The starting design is an antibody Fv modelled against a polymerase nucleotidyl transferase domain-containing protein from Bacteroidota.

Target: MYTLETIVEKLRAYKPELQRKYPISRLGIFGSYARGEATENSDIDVAVELNGPMGLDFVAMADEIENLFGVKVDVVPKRSIKSAYLPFVEKDILYV

Starting design: VH: QVQLVQSGAEVRKPGASVTVSCKTSGYTLTDSYAVWVRQAPGQGLEWMGVIIPKFDLAYFAQKFKGRVTLTRDTSTSTVFMELSSLRSDDTAIYYCARSLFNGPDSGGGDIFDFWGQGTLVTVSS VL: DIVMTQSPLSLPVTPGEAASISCRSSQSLLNDKGYNLLDWYLQKPGQSPQLLIYLASKRFTGVPHRFSGSGSGTEFTLKISRVEAEDVGVYYCMQSLSVITFGQGTKVEIK

The two are predicted to dock like this:
């Protein structure tokens, strides 16, 4: 199980490569890891803020992020989060 | 077909906790959100919170923050609502509902297309 | 939190008459995409709520055409063109632009 510090370090280090390939304006961690509530059953949750269209490239990006950690990672575009819940999720995002 | 089947009625004393379960079928639990709404006797609907089962992420109305825990078990397609430090004014029917995931475009809003049958929780001395 | 105010709170009707229910929000429910995030639910006696109208004016699947929704911004109306006995119950407006809130409910009953 990764620590939050390790997840942040790995994602921050890789962010420039992701931004070269994909229209990512911001990248962050949320969910149980960001809240300090992660267990061995928790997935890593990554929020992506996009400044352009992705199409099928989203799957490639999500796979690339998942491969960085070698464990299950849920990659979520912020725009897919329902309006009522976005303010809650936004407060939980730890941007890298 | 889509169903949400809730656990049976509960009676508790003030200060206790209660857990209501909501077993879902006819869809994949992680493809939708689940909400909890309660209704005190003779009163209107009150949104309590949401769980996003895919991310195991839950958010609550400010009124319930600190007393409500929402969890899920994807292996049994079940969501759970625990309300602690019960008071007499927590007597209500508690509903789970599916937040529509696949269906008419809600424009970024949230709509509840299937509801559980409701669970009466009575808090009395 | 966005406050939702319904009027009237009680609405006795004669079968075949039209009925109109008003819902006002404390702030605009129009989002950046031009959608009004206002929905209407009906709770029939002894039943769970059911969705009638979403996005202020769109009828949900299976909802009779006698139900129509209108309005924008902060003022919304649900109309029932000819009330039937099965339409009795409590009608709620709900917003989902922000933290979900419901109106107080409008009880429609046959007089």
């Amino acid at each position: 199980m990764y620590t939050l510090e390790t997840i942040v370090e790995k994602l921050r280090a890789y962010k420039p490569e992701l931004q070269r390939k994909y229209p990512i304006s911001r990248l962050g961690i949320f969910g149980s890891y960001a809240r300090g509530e992660a267990t061995e059953n928790s997935d890593i949750d990554v929020a992506v803020e996009l400044n352009g269209p992705m199409g099928l490239d989203f799957v490639a990006m999500a796979d690339e992020i998942e491969n960085l950690f070698g464990v299950k990672v849920d990659v979520v575009p912020k725009r897919s989060i329902k309006s009522a819940y976005l303010p809650f999720v936004e407060k939980d995002i730890l941007y890298v | 077909q889509v169903q949400l089947v809730q656990s049976g009625a509960e009676v508790r004393k003030p200060g206790a906790s209660v857990t209501v379960s909501c077993k879902t079928s006819g869809y994949t639990l992680t493809d939708s959100y689940a909400v909890w709404v309660r209704q005190a006797p003779g009163q209107g609907l009150e949104w309590m919170g949401v769980i996003i089962p895919k991310f195991d992420l839950a958010y609550f109305a400010q009124k319930f923050k600190g007393r409500v825990t929402l969890t899920r078990d994807t292996s049994t397609s079940t969501v759970f609502m625990e309300l602690s430090s019960l008071r007499s004014d927590d007597t209500a029917i508690y509903y789970c509902a599916r937040s529509l995931f696949n269906g008419p475009d809600s424009g970024g809003g949230d709509i509840f297309d299937f509801w559980g049958q409701g669970t009466l929780v009575t808090v009395s001395s | 939190d966005i406050v939702m105010t319904q009027s009237p709170l009680s609405l006795p009707v004669t079968p075949g008459e039209a009925a109109s229910i008003s819902c006002r929000s404390s702030q605009s429910l129009l989002n950046d995409k031009g959608y009004n995030l206002l929905d209407w639910y009906l709770q029939k006696p002894g039943q769970s709520p059911q969705l009638l109208i979403y996005l202020a004016s769109k009828r949900f699947t299976g909802v009779p055409h006698r139900f129509s929704g209108s309005g924008s911004g902060t003022e919304f109306t649900l109309k029932i063109s000819r009330v039937e006995a099965e339409d009795v119950g409590v009608y709620y407006c709900m917003q989902s632009l922000s933290v979900i809130t419901f109106g107080q409910g409008t009880k429609v009953e046959i007089k």

All structures and effects here are computed, with no assay behind any verdict. Binder residues carry H: (heavy) or L: (light), and target residues have no prefix. Numbering runs sequentially along each chain.

Target Y85 sits among H:Y33, H:W47, H:V50, H:D110 and L:I100, while K82 forms a salt bridge with H:D110. H:Y59 lies against F88 and V89, and H:F55 covers F30, D45, D74 and V76. Each variant is built from the best design so far, called the parent sequence.

## Variant 1

The change is S to D at position H:106, a CDR-H3 serine with no steady target contact. Is this variant worth synthesizing for tighter binding?

Result: Yes, it is predicted to bind better, and it becomes the parent sequence. H:D106 takes over the K82 salt bridge from H:D110. H:Y33 and H:G109 gain hydrogen bonds to K82, while H:S99 loses one. The benefit may come from this whole rearrangement around the lysine.

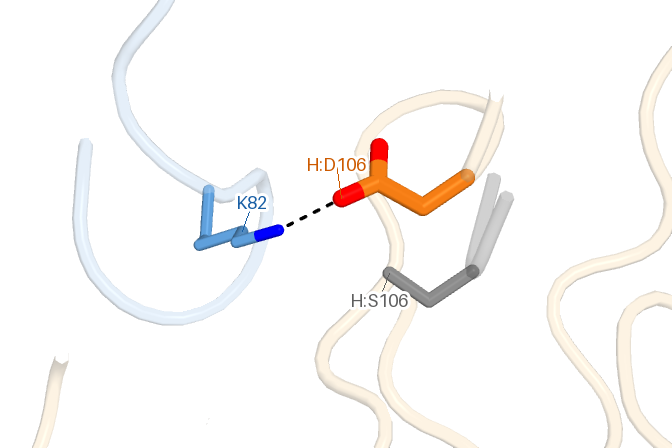
S to D at H:106 near K82, with the old side chain gray, the new one orange and target residues blue. In every panel, a dashed line is a polar contact in that particular model; the text goes by what most predictions agree on, which may be fewer bonds.

## Variant 2

The changes are I to L at H:52, G to D at H:109, L to T at L:37 and I to F at L:100. H:I52 and L:L37 graze V89 and S83, respectively, the H:G109 backbone bonds to K82, and L:I100 rests on A84 and Y85. Does the antibody bind more or less avidly?

Result: Far less avidly, the prediction suggests, with no reliable bound arrangement. Phenylalanine might crowd A84 and Y85.

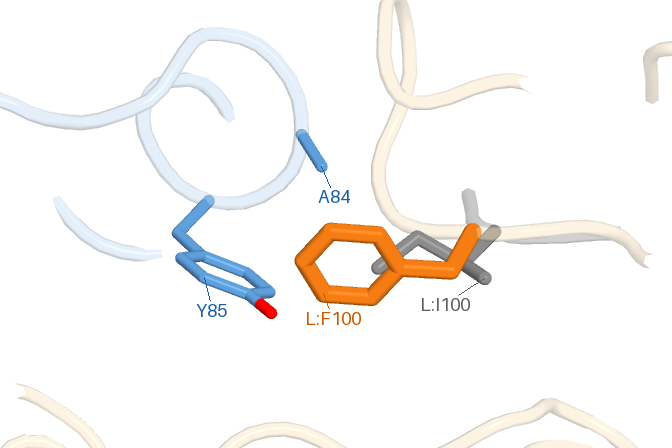
I to F at L:100 near A84 and Y85, overlaid on the parent's pose.

## Variant 3

H:D110 touches Y85 and hydrogen-bonds to it. Does D to V at position H:110 make a better binder?

Result: No, a much worse one by prediction, and its placement is uncertain. Valine's side chain cannot hydrogen-bond, which plausibly matters among these particular neighbours.

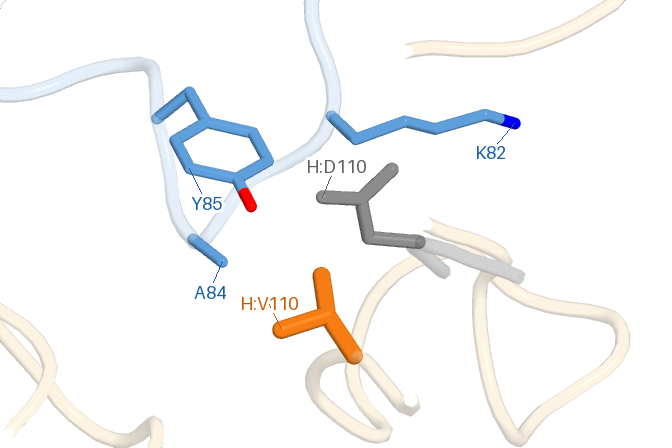
D to V at H:110 near K82, A84 and Y85.

## Variant 4

This variant combines Y to S at H:33, K to F at H:54, D to I at H:110 and L to W at L:37. H:Y33 holds K82 and, with H:D110, Y85. H:K54 meets D74, and L:L37 grazes S83. Does binding match, exceed or fall short of the parent's?

Result: Predicted binding falls far short, and no dependable complex emerges. Altering two partners of Y85 may contribute.

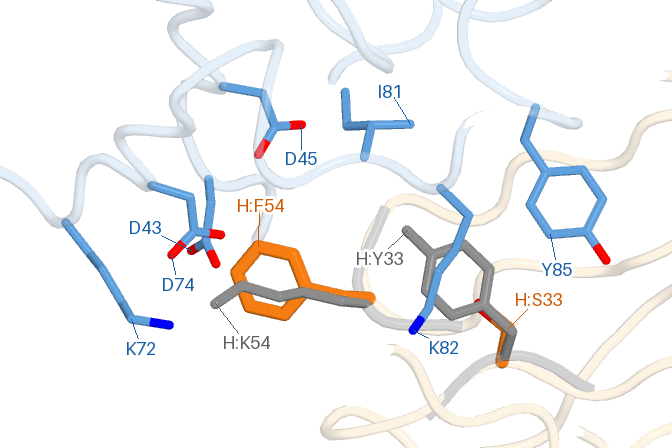
Y to S at H:33 and K to F at H:54 near D74, K82 and Y85, overlaid on the parent's pose.

## Variant 5

The changes are V to I at H:50, F to I at H:55, L to K at H:57 and D to S at H:110. H:V50 and H:D110 contact Y85, H:F55 covers F30, D45 and V76, and H:L57 touches F30. Would the complex be more or less stable?

Result: Much less stable, as modelled, with no clear docking. Weaker hydrophobic coverage of F30 is one possible cause.

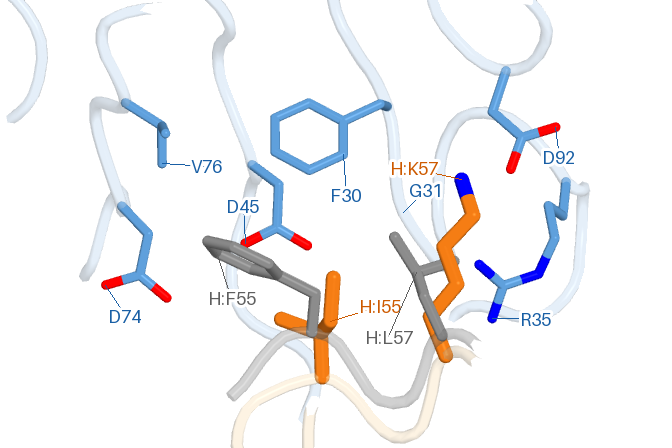
F to I at H:55 and L to K at H:57 near F30, D45 and V76, overlaid on the parent's pose.

## Variant 6

Here Y to F at H:33 joins L to R at L:37, S to G at L:98 and I to V at L:100. H:Y33 bonds to the K82 backbone, L:I100 rests on A84 and Y85, and the other two skim S83 and A84. Is binding tighter or looser?

Result: Far looser in the prediction, which cannot settle the antibody's position. Losing the tyrosine hydroxyl may matter, but its effect is not isolated.

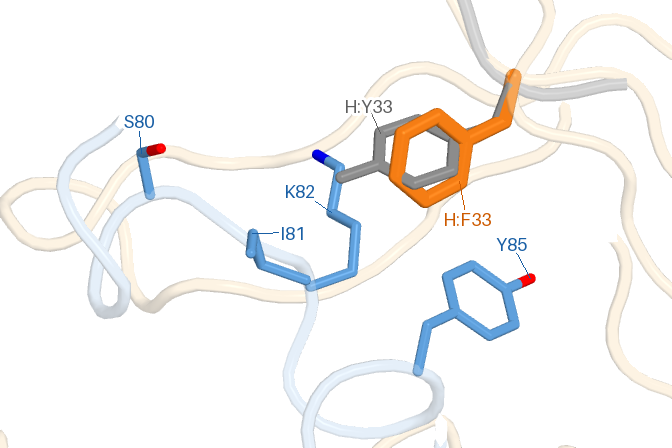
Y to F at H:33 near K82 and Y85, overlaid on the parent's pose.

## Variant 7

The changes are V to L at H:50, Y to F at H:59, D to S at H:106 and L to F at L:97. H:V50 touches Y85, H:Y59 bonds to D92, H:D106 pairs with K82, and the L:L97 backbone bonds to S83. Is this one worth making?

Result: No, it is expected to bind far worse, and it yields no trustworthy pose. Removing the polar groups facing D92 and K82 may contribute.

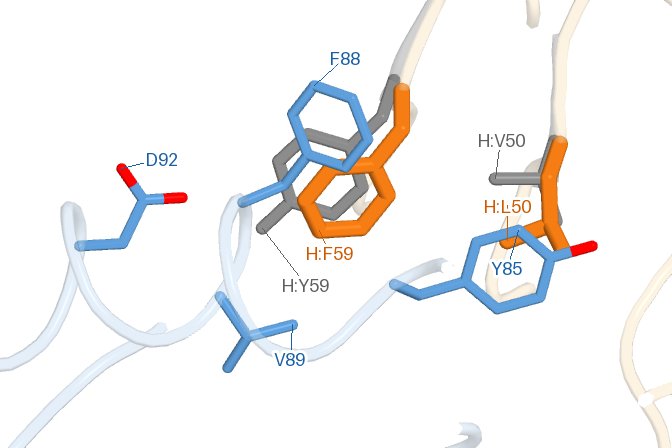
Y to F at H:59 and V to L at H:50 near Y85, F88 and D92, overlaid on the parent's pose.

## Variant 8

This variant carries L to K at H:57, N to T at H:102, G to I at H:109 and S to A at L:98. H:L57 meets F30, the H:G109 backbone bonds to K82, and the other two brush S80 and A84. Is binding more or less avid?

Result: Much less avid, as computed, with the bound geometry unresolved. Lysine may be a poor neighbour for nonpolar F30.

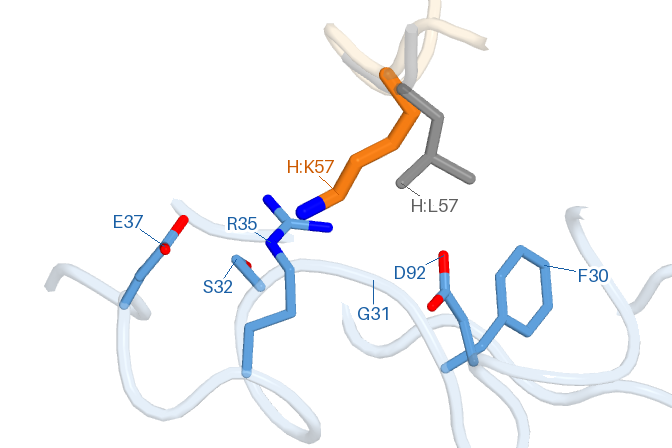
L to K at H:57 near F30 and R35, overlaid on the parent's pose.

## Variant 9

H:S99 only grazes K82. Does S to Q at position H:99 improve the binder?

Result: No, it is predicted to be worse. Glutamine reaches K82 and bonds to Y85, but the K82 salt bridge returns from H:D106 to H:D110, and H:Y33 and H:G108 lose hydrogen bonds. The longer side chain seems to gain contacts at its neighbours' expense.

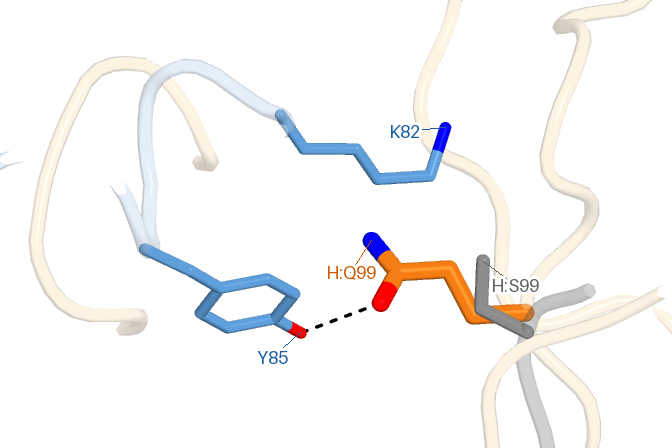
S to Q at H:99 near K82 and Y85.

## Variant 10

The changes are I to P at H:52, F to L at H:55, L to Q at H:100 and D to T at H:106. H:I52 brushes V89, H:F55 covers the F30 patch, and the last two hold K82. Does binding match, exceed or fall short of the parent's?

Result: It falls far short in the prediction, without a credible pose. Proline could distort CDR-H2, though an aromatic ring and a charge also disappear.

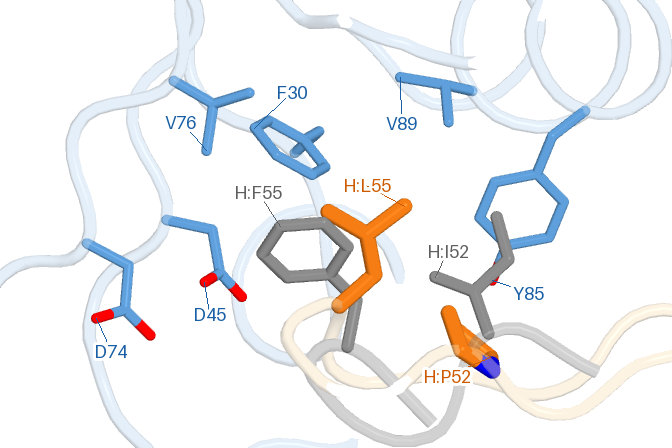
F to L at H:55 and I to P at H:52 near F30, V76 and V89.

## Variant 11

H:G109 bonds to K82 through its backbone. With G to D at position H:109, would the complex be more or less stable?

Result: About equally stable, as modelled, so the parent sequence stays. The bond survives, as it needs no side chain. The H:D106 salt bridge disappears, perhaps offset by a new H:F101 backbone bond to K82.

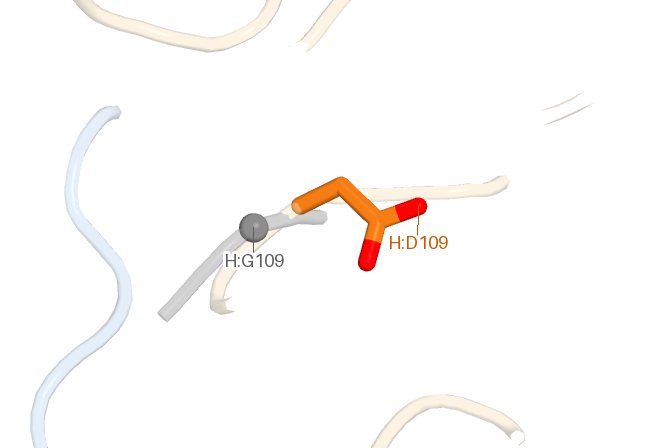
G to D at H:109, with no target residue close enough to draw.

## Variant 12

H:F55 lies against F30, D45 and V76. Does F to N at position H:55 give a tighter or looser binder?

Result: Looser, by prediction. Asparagine merely skims D45, and more distant contacts lapse, including the H:Y59 bond to D92. This patch appears to need a large nonpolar side chain.

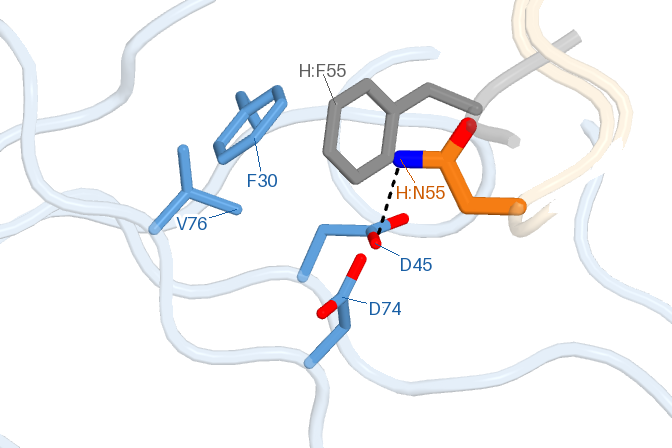
F to N at H:55 near F30, D45, D74 and V76.

## Variant 13

The changes are Y to N at H:33, Y to M at H:59, D to E at H:106 and L to T at L:97. The tyrosines together engage K82, Y85, F88, V89 and D92, H:D106 pairs with K82, and the L:L97 backbone bonds to S83. Is synthesis worthwhile?

Result: No, predicted binding is far worse. The complex is too uncertain for its contacts to explain why.

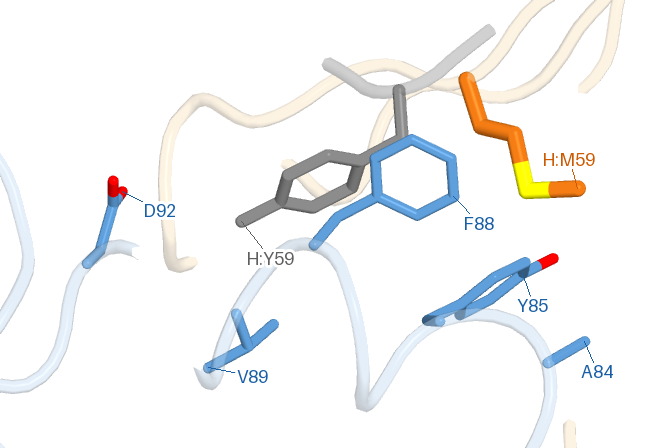
Y to M at H:59 near F88, V89 and D92.

## Variant 14

This variant combines Y to T at H:59, G to A at H:109, D to T at H:110 and F to Y at H:112. H:Y59 spans F88, V89 and D92, H:G109 bonds to K82, and H:D110 bonds to Y85, which H:F112 grazes. Does it bind more or less avidly?

Result: Far less avidly, as computed. H:Y112 now supplies a hydrogen bond to Y85, but H:T59 keeps only F88, and backbone bonds from H:L100 to K82 and H:G108 to S83 vanish. Replacing the Y85 bond is apparently not enough.

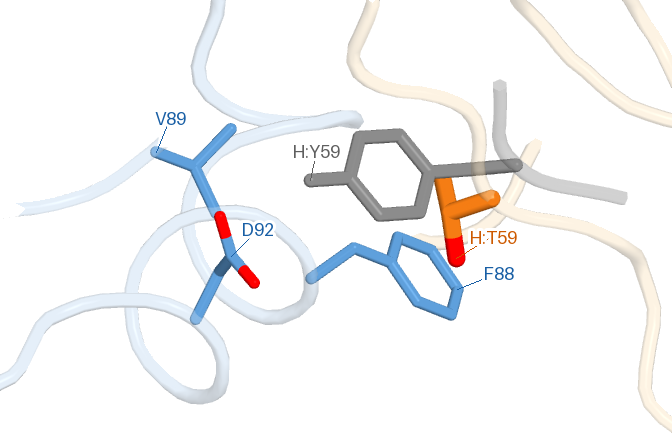
Y to T at H:59 near F88, V89 and D92.

## Variant 15

The changes are L to H at H:57, N to Y at H:102, D to Q at H:106 and D to F at H:110. In order, the old residues touch F30, brush S80, pair with K82 and bond to Y85. Is this a better binder?

Result: No, a far worse one in the prediction, with no convincing placement. CDR-H3 loses two acids and gains bulk, which may not suit K82.

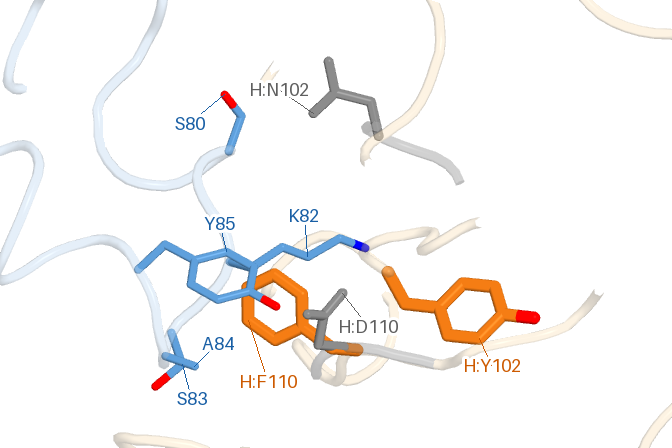
D to F at H:110 and N to Y at H:102 near S80, K82 and Y85, overlaid on the parent's pose.

## Variant 16

The changes are Y to T at H:33, Y to N at H:59, F to L at H:101 and D to V at H:110. H:Y33 holds K82 and, with H:D110, Y85. H:Y59 spans F88, V89 and D92, while H:F101 has no steady contact. Does binding match, exceed or fall short of the parent's?

Result: Predicted binding far exceeds it, and this becomes the parent sequence. H:T33 hydrogen-bonds to Y85, H:V110 and H:I52 press against that ring, and H:L101 skims it. H:N59, H:V50 and H:I52 gather around F88, while L:I100 lets go of A84 and Y85.

Replacing both tyrosines with smaller residues may let the target's rings settle against CDR-H2. The threonine's bond may also explain why H:V110, harmful alone, is accepted here.

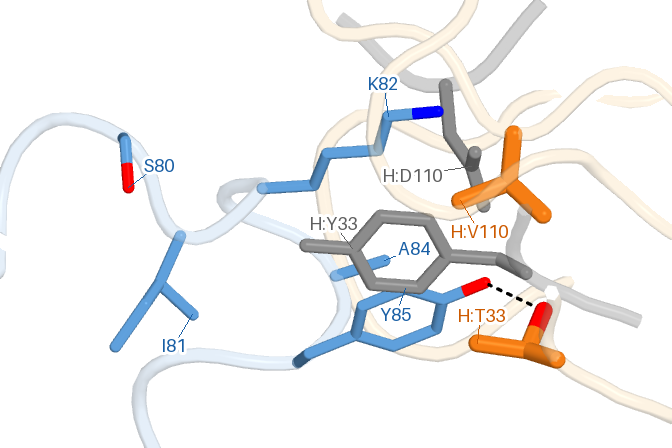
Y to T at H:33 and D to V at H:110 near K82 and Y85.

## Variant 17

H:N59 rests on F88. If N to Y at position H:59 restores the tyrosine, is the complex more or less stable?

Result: Much less stable, as modelled. Tyrosine regains V89 and its D92 bond, but H:V50 loses F88 and H:I52 loses both Y85 and F88. Its bulk probably blocks packing that is worth more than its own contacts.

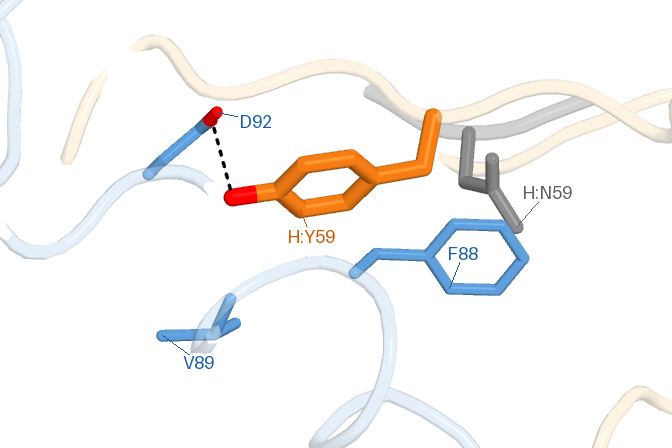
N to Y at H:59 near F88, V89 and D92.

## Variant 18

H:V50 also rests on F88. Does V to Y at position H:50 give tighter or looser binding?

Result: Far looser, by prediction. The tyrosine meets Y85 instead, the antibody shifts, and H:I52 and H:L57 lose F88. The ring likely overfills this space.

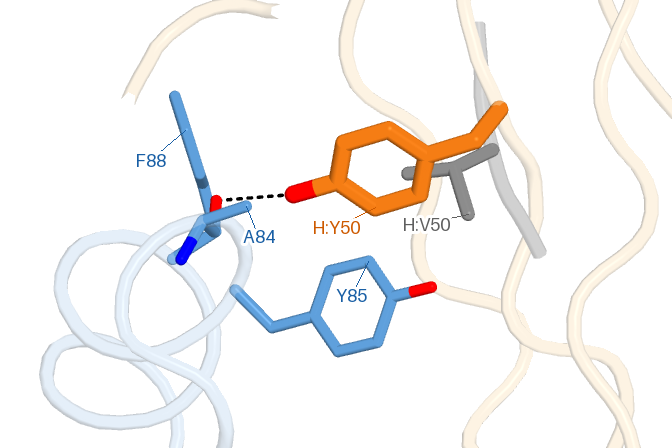
V to Y at H:50 near A84, Y85 and F88.

## What the predictions favor

The best design is variant 16, predicted to bind far better than the start. It carries H:D106 from variant 1, together with H:T33, H:N59, H:L101 and H:V110.

Final design: VH: QVQLVQSGAEVRKPGASVTVSCKTSGYTLTDSTAVWVRQAPGQGLEWMGVIIPKFDLANFAQKFKGRVTLTRDTSTSTVFMELSSLRSDDTAIYYCARSLLNGPDDGGGVIFDFWGQGTLVTVSS VL: DIVMTQSPLSLPVTPGEAASISCRSSQSLLNDKGYNLLDWYLQKPGQSPQLLIYLASKRFTGVPHRFSGSGSGTEFTLKISRVEAEDVGVYYCMQSLSVITFGQGTKVEIK

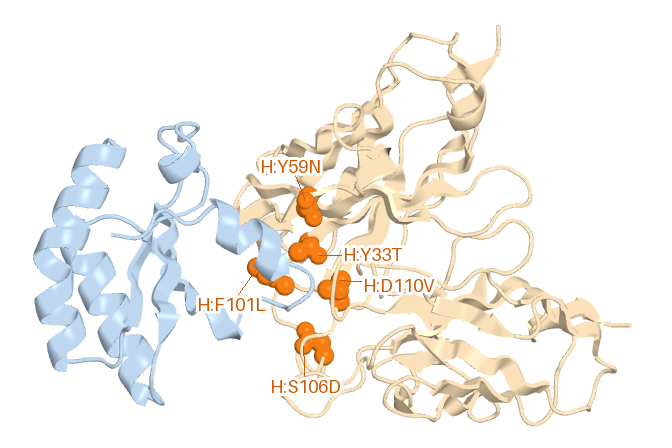
The final complex, with the target pale blue, the binder pale orange and side chains that differ from the start as orange spheres.

The predictions favor compact side chains around target Y85 and F88. Aliphatic H:V50, H:I52, H:L57 and H:V110 provide packing, H:T33 supplies a hydrogen bond, and asparagine clearly beats tyrosine at H:59 in this setting. H:T33, H:L101 and H:V110 are supported only as part of that combination.

At F30 and V76, the predictions favor a large hydrophobic residue such as H:F55. K82 suits an acid at H:106 alongside backbone bonds from H:L100 and H:G109, although the salt bridge itself appears replaceable.

They argue against tyrosine at H:50 or H:59 in the final arrangement, a small polar residue at H:55, a longer one such as glutamine at H:99, and exchanging H:D110 for valine without reshaping the rest of the site around Y85.